A site made mostly of loops poses a mixed chemical problem: a binder must cover proline and aromatic rings while accommodating nearby charges and backbone groups. Here that site belongs to a PEBP family protein from Candidatus Berkelbacteria, and the binder is a nanobody.

Target sequence: MKLVSSDFQNNGELPAKFTCDGEGIWPNLQWSEFPAETKSFTFYLYDPDAPSGNFIHWFLINIPKEIVEIKSDEKPTCDELSNSSGKVGWYPPCPPSGKHRYVFEIFALSVEKLNISEIKNKTDLSSYILDSAQIIGLYQRK

Starting nanobody: QVQLVESGGGLVQAGGSLRLSCAASGSLEDFYMTGWYRQAPGKQRELVAAIMSYGGTYYADSVKGRFTLSRDNAKNTVYLQMNSLKPEDTAVYYCNVPSHGSYWGQGTQVTVSS

Structure prediction before any mutation:
Amino acid sequence: MKLVSSDFQNNGELPAKFTCDGEGIWPNLQWSEFPAETKSFTFYLYDPDAPSGNFIHWFLINIPKEIVEIKSDEKPTCDELSNSSGKVGWYPPCPPSGKHRYVFEIFALSVEKLNISEIKNKTDLSSYILDSAQIIGLYQRK
Amino acid sequence: QVQLVESGGGLVQAGGSLRLSCAASGSLEDFYMTGWYRQAPGKQRELVAAIMSYGGTYYADSVKGRFTLSRDNAKNTVYLQMNSLKPEDTAVYYCNVPSHGSYWGQGTQVTVSS
């Protein structure tokens, strides 16, 4: 499985337009080379370098198997779960200090639908994961 | 656009206290973070403390336990309570909110005498 962006390279700098210092929109993300038995996708963005640890910025489940792209600033068909701010949806990168890793992850799942009430973290997906990929953006506020 | 005005600086003896205010012309809840920065002569500007939109706070190691952030959303104001001040806290203190173009205040001078 592969995950790429037209907006940044893996382990490259995340442009400010995708952060609290810019427009605060999300970048383009595209995935490919996933198992043929894939029934749905889950998308997960987190910051392992956050002071609180593992801050969830965006958590999308139940992405239809026909969808292989998240276009910049266009939400795909999905169910959005809570980010670590306690709100549903996208929370842009906004590190208070230092250079943080923003880990964009895509999971190919063996099931068409997850029960929203049963999913709180990516660890709740483990029995359904067929394959996964990630891309890392780096960002430090100037 | 938003305007930020810092106040509350001054001259204080080591061990003393000051309270800085950052008053905004608009709602601070519209920004993901409000940060206090400082710049001493000949040094780079550094983050001192930040309050996130969801209420989380961050403090630089040099000020932890001595400085406290608070926010009054009704007054669109963020406060920095500075206790146990040291000469190395001497700097111009700036308020900032992240945005396209980034908004900064004019700064307020804090001078801590030994």

All structures, and all judgments of whether a change helps, harms or preserves binding, are computed rather than measured. Residues are numbered sequentially along each chain, not by an antibody scheme. Each nanobody variant is made from the best design so far and compared with it.

Q: What does Ser53Asp do in CDR2, where the serine only grazes target Tyr91?

A: Predicted binding is improved, and the change is kept. Aspartate rests against that tyrosine and hydrogen-bonds to it, probably because a carboxylate is a good partner for a phenolic hydroxyl. Binder Tyr58 also gains contact with target Pro51.

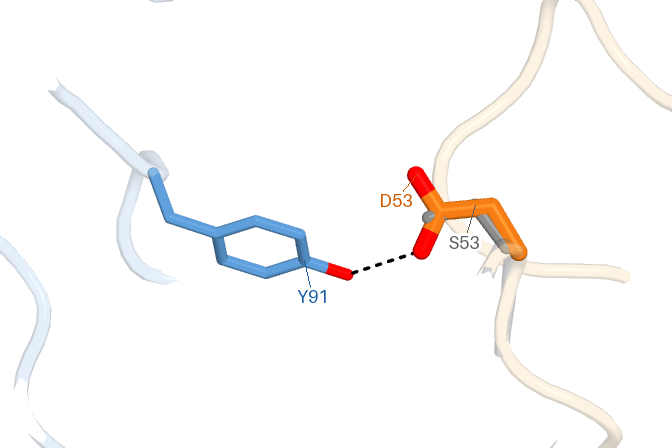
Ser53Asp beside target Tyr91, with the old side chain gray, the new one orange and target residues blue. Here and below, any dashes link polar atoms that lie close in one sampled model; a bond that most other predictions lack is treated as absent in the text.

Q: In CDR3, Pro98 lies against target Cys20, Asp21 and Arg141. How does Pro98Met fare?

A: It is predicted to bind far worse. Methionine keeps the same partners, while binder Gly101 gains a backbone hydrogen bond to target Cys20 and binder His100 leaves target Gly22. The longer side chain may push the loop out of shape.

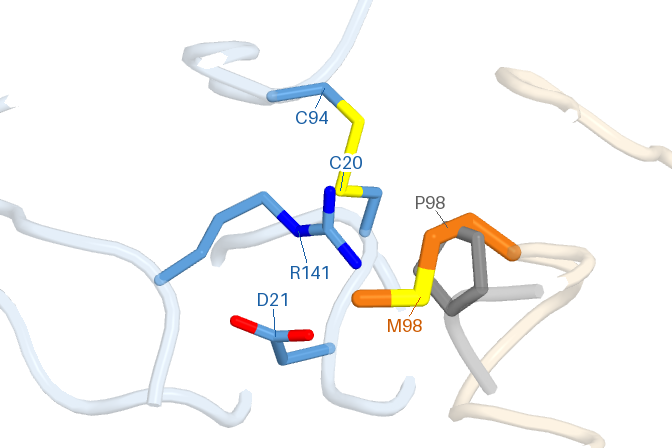
Pro98Met with target Cys20, Asp21, Cys94 and Arg141.

Q: What about Ala50Ser, at a CDR2 alanine just within reach of target Pro96?

A: It is predicted to destabilize the complex. Serine hydrogen-bonds to that proline's backbone, but binder Tyr37 loses its bond to target Arg141, and binder Tyr58 leaves target Pro51 and Pro96. These losses seem to outweigh the gain.

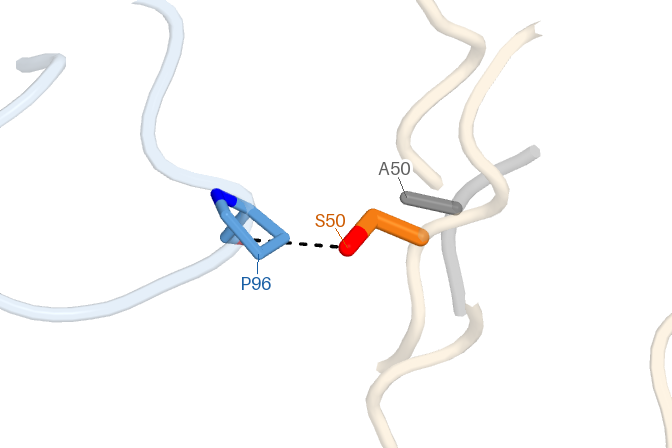
Ala50Ser beside target Pro96.

Q: Asp53Gly/Pro98Ser/Ser102Asp replaces the aspartate bonded to target Tyr91, the CDR3 proline, and a CDR3 serine skimming target Asp21 and Arg141. What follows?

A: Predicted binding is greatly reduced. No reliable complex is modelled, so the loss cannot be traced to any one change.

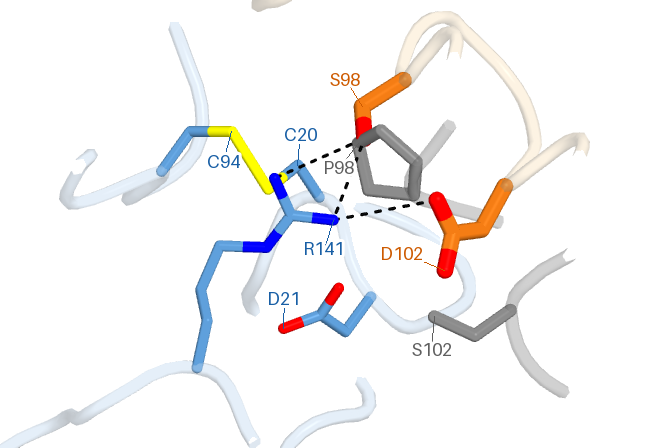
Pro98Ser/Ser102Asp with target Cys20, Asp21, Cys94 and Arg141.

Q: Met52 in CDR2 touches target Cys94. What does Met52Trp do?

A: Predicted binding is essentially unchanged, and methionine stays. Tryptophan spans target Tyr91, Cys94 and Pro96 and hydrogen-bonds to the cysteine's backbone. Contacts lost elsewhere with target Arg141 and Pro96 may cancel the benefit.

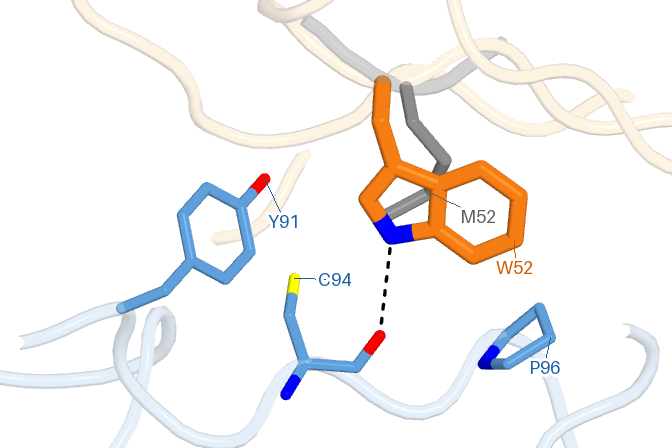
Met52Trp with target Tyr91, Cys94 and Pro96.

Q: What if Asp53Tyr puts a ring in place of the carboxylate bonded to target Tyr91?

A: The variant is predicted to bind much worse, with no dependable placement on the target. Added bulk and the loss of the carboxylate are both plausible causes.

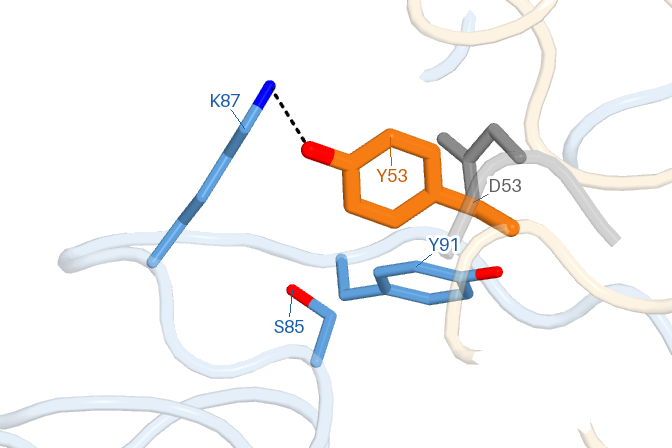
Asp53Tyr with target Ser85, Lys87 and Tyr91.

Q: How does Pro98Tyr affect the spot where proline meets target Cys20, Asp21 and Arg141?

A: It is predicted to destabilize the complex severely, and no trustworthy structure emerges. Together with the methionine result, this suggests little room for a large side chain.

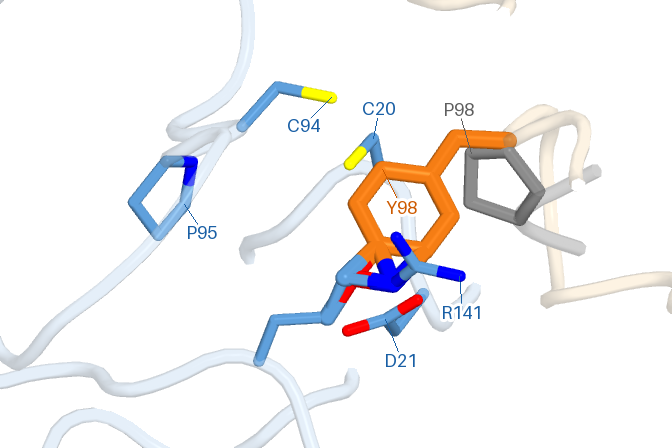
Pro98Tyr with target Cys20, Asp21, Cys94, Pro95 and Arg141.

Q: Tyr32 in CDR1 nestles against target Cys20, Tyr91 and Pro92. What happens when Tyr32Phe removes its hydroxyl?

A: Predicted binding is reduced. Phenylalanine touches the same residues, so the contacts do not explain why the hydroxyl appears to matter.

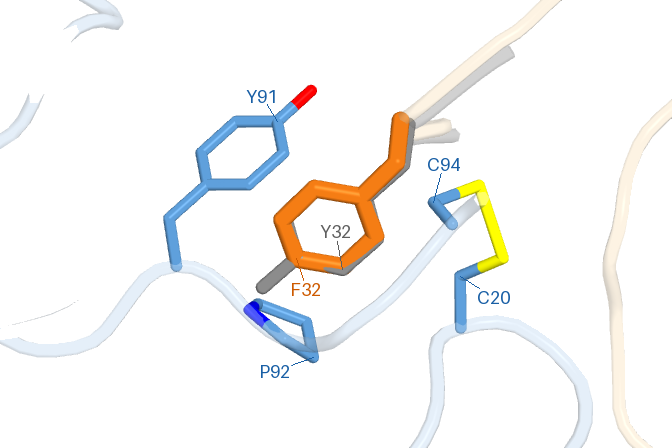
Tyr32Phe with target Cys20, Tyr91, Pro92 and Cys94.

Q: Tyr54 in CDR2 leans on target Phe55, Ser85 and Tyr91. What is the effect of Tyr54His?

A: This variant is predicted to bind worse. Histidine retains those neighbors, but its smaller, more polar ring probably covers the aromatic patch less well. Elsewhere, binder Tyr32 reaches target Cys94 and binder Tyr58 leaves target Pro51.

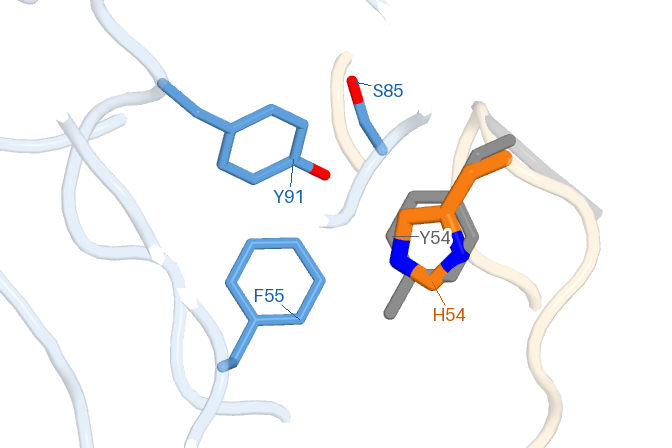
Tyr54His with target Phe55, Ser85 and Tyr91.

Q: And His100Met, where the CDR3 histidine lies along target Gly22 and Glu23?

A: Predicted binding is about the same, so histidine remains. Methionine makes equivalent contacts, suggesting that the ring is not essential.

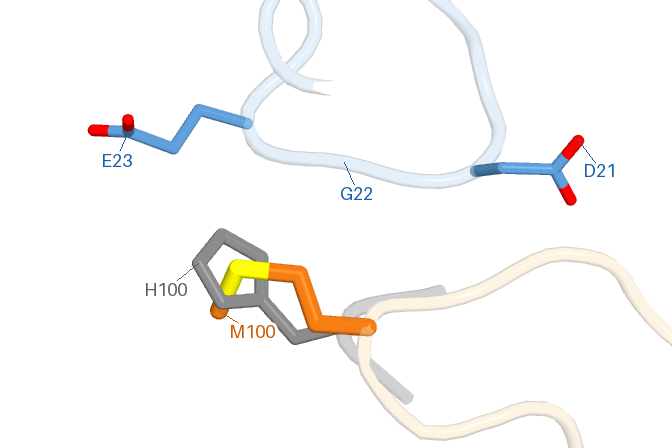
His100Met with target Asp21, Gly22 and Glu23.

Q: What comes of Tyr54Gln, which trades the ring against target Phe55, Ser85 and Tyr91 for a flexible amide?

A: Predicted binding is sharply reduced, and the nanobody cannot be placed reliably. The order of tyrosine, then histidine, then glutamine suggests that this patch favors a broad aromatic face.

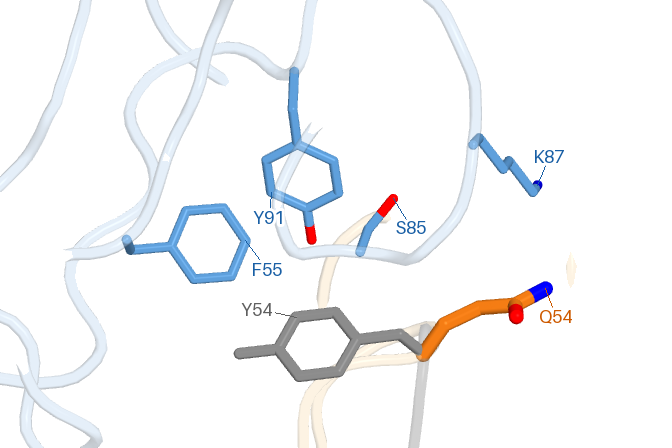
Tyr54Gln laid onto the earlier design's pose, with target Phe55, Ser85, Lys87 and Tyr91.

Q: Asp53Ser/Tyr54Pro/Gly101Tyr alters CDR2 partners of target Tyr91 and a CDR3 glycine brushing target Asp21. How does it fare?

A: It is predicted to bind far worse, without a credible bound arrangement. Losing the aspartate and the aromatic ring would fit earlier results, though the individual effects cannot be separated.

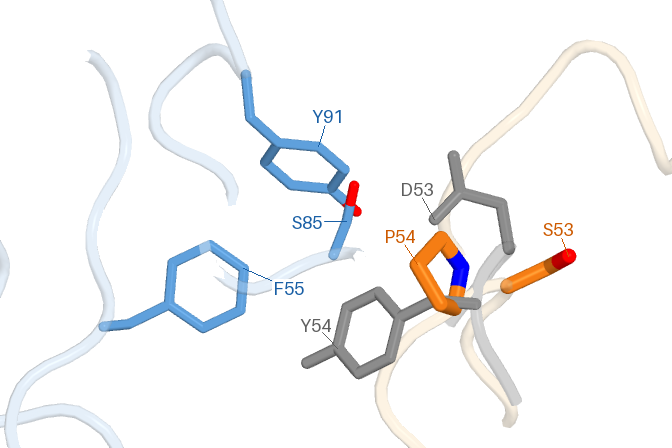
Asp53Ser/Tyr54Pro laid onto the earlier design's pose, with target Phe55, Ser85 and Tyr91.

Q: Tyr58 in CDR2 covers target Pro51 and Pro96. What does Tyr58Leu do?

A: Predicted binding is roughly unchanged, and the change is not kept. Leucine reaches the same prolines, so an aromatic ring seems optional. Binder Gly101 gains a backbone bond to target Asp21, while binder Tyr37 loses its bond to target Arg141.

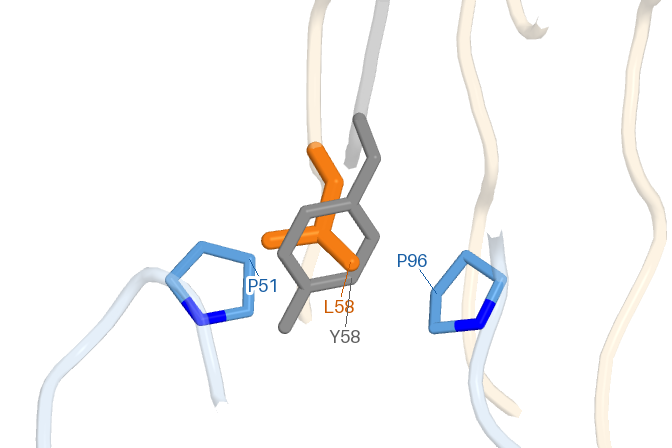
Tyr58Leu with target Pro51 and Pro96.

Q: What happens when Pro98Ser alone replaces the proline beside target Cys20, Asp21 and Arg141?

A: It is predicted to stabilize the complex and is carried forward. Serine still touches the cysteine and hydrogen-bonds to the aspartate and arginine. The backbones of binder His100 and Gly101 now bond to that of target Cys20, and the glycine also bonds to target Gly22. A small residue without proline's constraint may let CDR3 settle along the target loop.

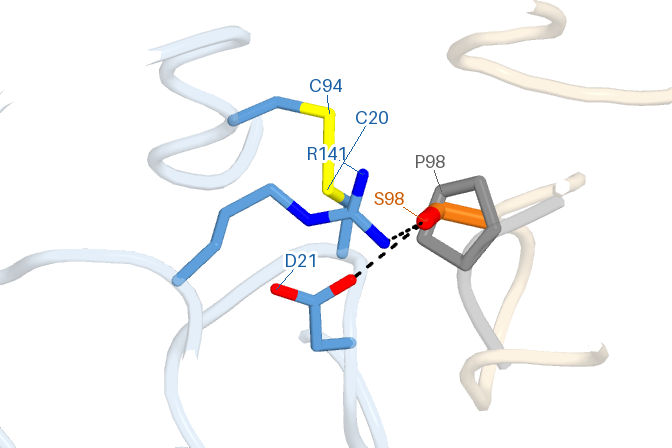
Pro98Ser with target Cys20, Asp21, Cys94 and Arg141.

Q: Tyr32Thr/Asp53Ser/Ser98Ala replaces the ring on target Cys20, Tyr91 and Pro92, plus side chains bonded to target Tyr91, Asp21 and Arg141. What results?

A: Predicted binding is reduced. Binder Thr32 reaches target Cys94 but not Pro92, binder Ser53 still bonds to target Tyr91, and binder Ala98 keeps only target Cys20. Binder His100 also loses its backbone bond to that cysteine. The missing ring or carboxylate may matter, but neither is isolated here.

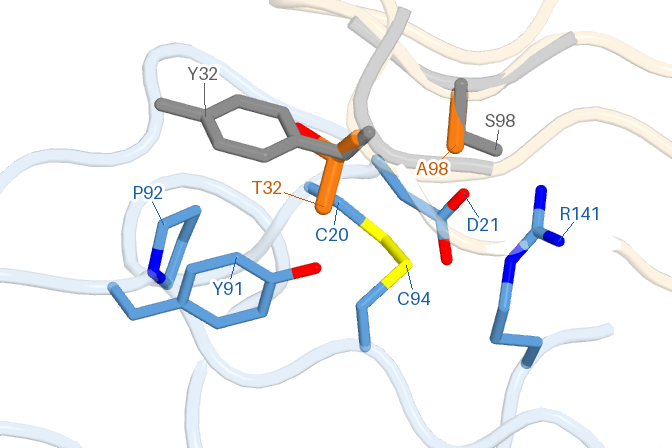
Tyr32Thr/Ser98Ala with target Cys20, Asp21, Tyr91, Pro92, Cys94 and Arg141.

Q: Met52Phe/Tyr58Asp/Ser98Ala replaces the methionine on target Cys94, the tyrosine on target Pro51 and Pro96, and the serine bonded to target Asp21 and Arg141. What follows?

A: The variant is predicted to bind better, and all three changes are kept. Phenylalanine rests on target Pro96, aspartate retains the proline contacts, and alanine touches target Cys20 without serine's hydrogen bonds. Aromatic rings often pair well with proline, but the credit belongs to the combination.

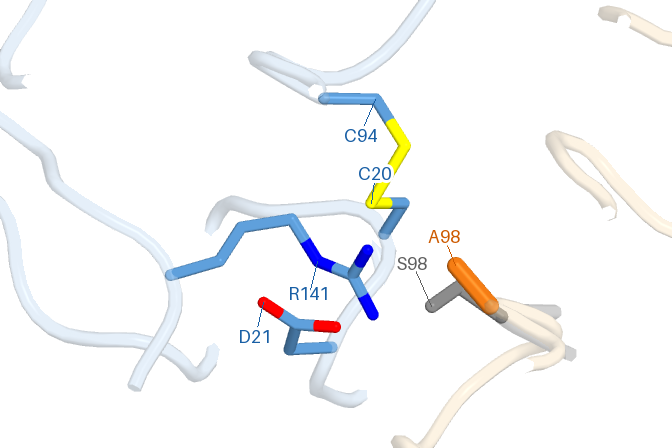
Ser98Ala with target Cys20, Asp21, Cys94 and Arg141.

Q: Binder His100 now hydrogen-bonds to the backbones of target Cys20 and Glu23. What does His100Arg do?

A: Predicted binding is little changed, and histidine stays. Arginine keeps the main-chain bond to the cysteine but loses the bond to the glutamate. As with methionine, side-chain identity seems to matter little.

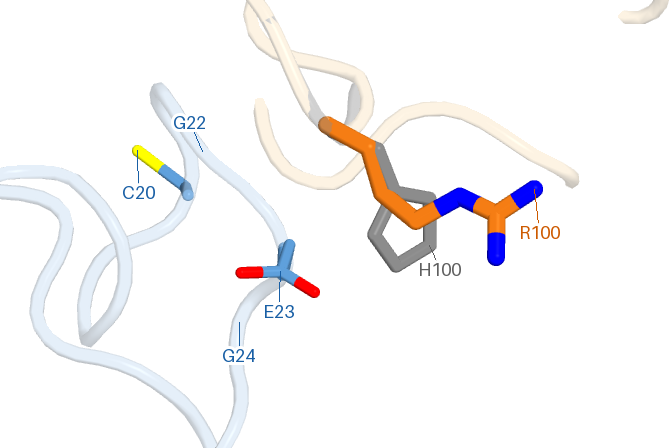
His100Arg with target Cys20, Gly22, Glu23 and Gly24.

Q: Tyr32His/Phe52Tyr/Ser102Asp alters the ring on target Cys20, Tyr91 and Pro92, the ring on target Pro96, and a serine now bonded to target Arg141. How does it fare?

A: It is predicted to destabilize the complex greatly. Histidine keeps its predecessor's neighbors, but the new tyrosine makes only glancing contact. Aspartate forms a salt bridge with target Arg141 while sitting near the like charge of target Asp21, and binder Tyr37 and Gly101 lose hydrogen bonds. Repulsion and looser packing may both contribute.

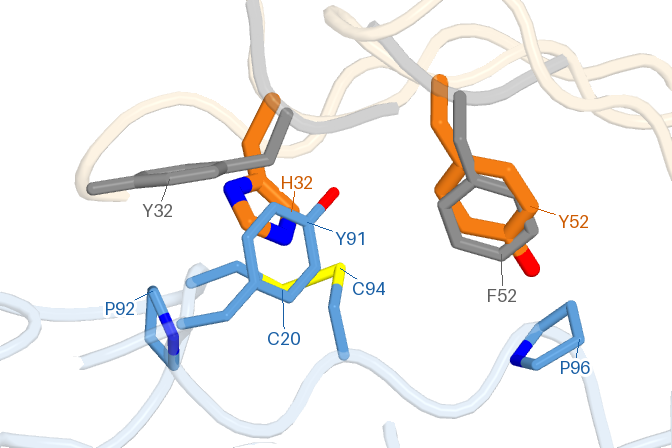
Tyr32His/Phe52Tyr with target Cys20, Tyr91, Pro92, Cys94 and Pro96.

The best design overall carries Met52Phe/Ser53Asp/Tyr58Asp/Pro98Ala. It is predicted to bind far better than the starting nanobody, and its interface is modelled with confidence.

Final sequence: QVQLVESGGGLVQAGGSLRLSCAASGSLEDFYMTGWYRQAPGKQRELVAAIFDYGGTDYADSVKGRFTLSRDNAKNTVYLQMNSLKPEDTAVYYCNVASHGSYWGQGTQVTVSS

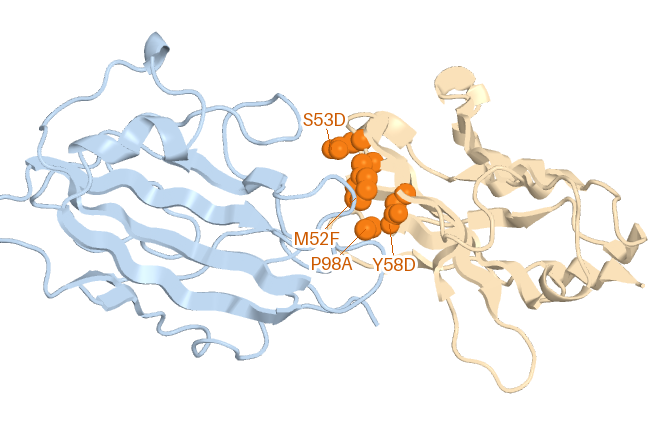
The whole final complex, with the target pale blue, the binder pale orange and side chains that differ from the start as orange spheres.

The predictions favor a binder that surrounds target Tyr91 with tyrosines at positions 32 and 54 and an aspartate at 53. They favor a small residue, serine or alanine, at binder position 98, with the CDR3 backbone bonding to target Cys20. In the final model, the neutral polar side chains of binder Tyr37, Asn96 and Ser102 hold target Arg141, while binder Met33, Leu47, Phe52 and Asp58 gather around target Pro96. Binder positions 52, 58 and 100 tolerate some variety.

The predictions disfavor bulk at binder positions 53 and 98, substitutes for the tyrosines at 32 and 54, and serine at 50. Aspartate at 102, near target Asp21, is also suspect, though it appears only alongside other changes. A new hydrogen bond or salt bridge should be weighed against the contacts lost around it.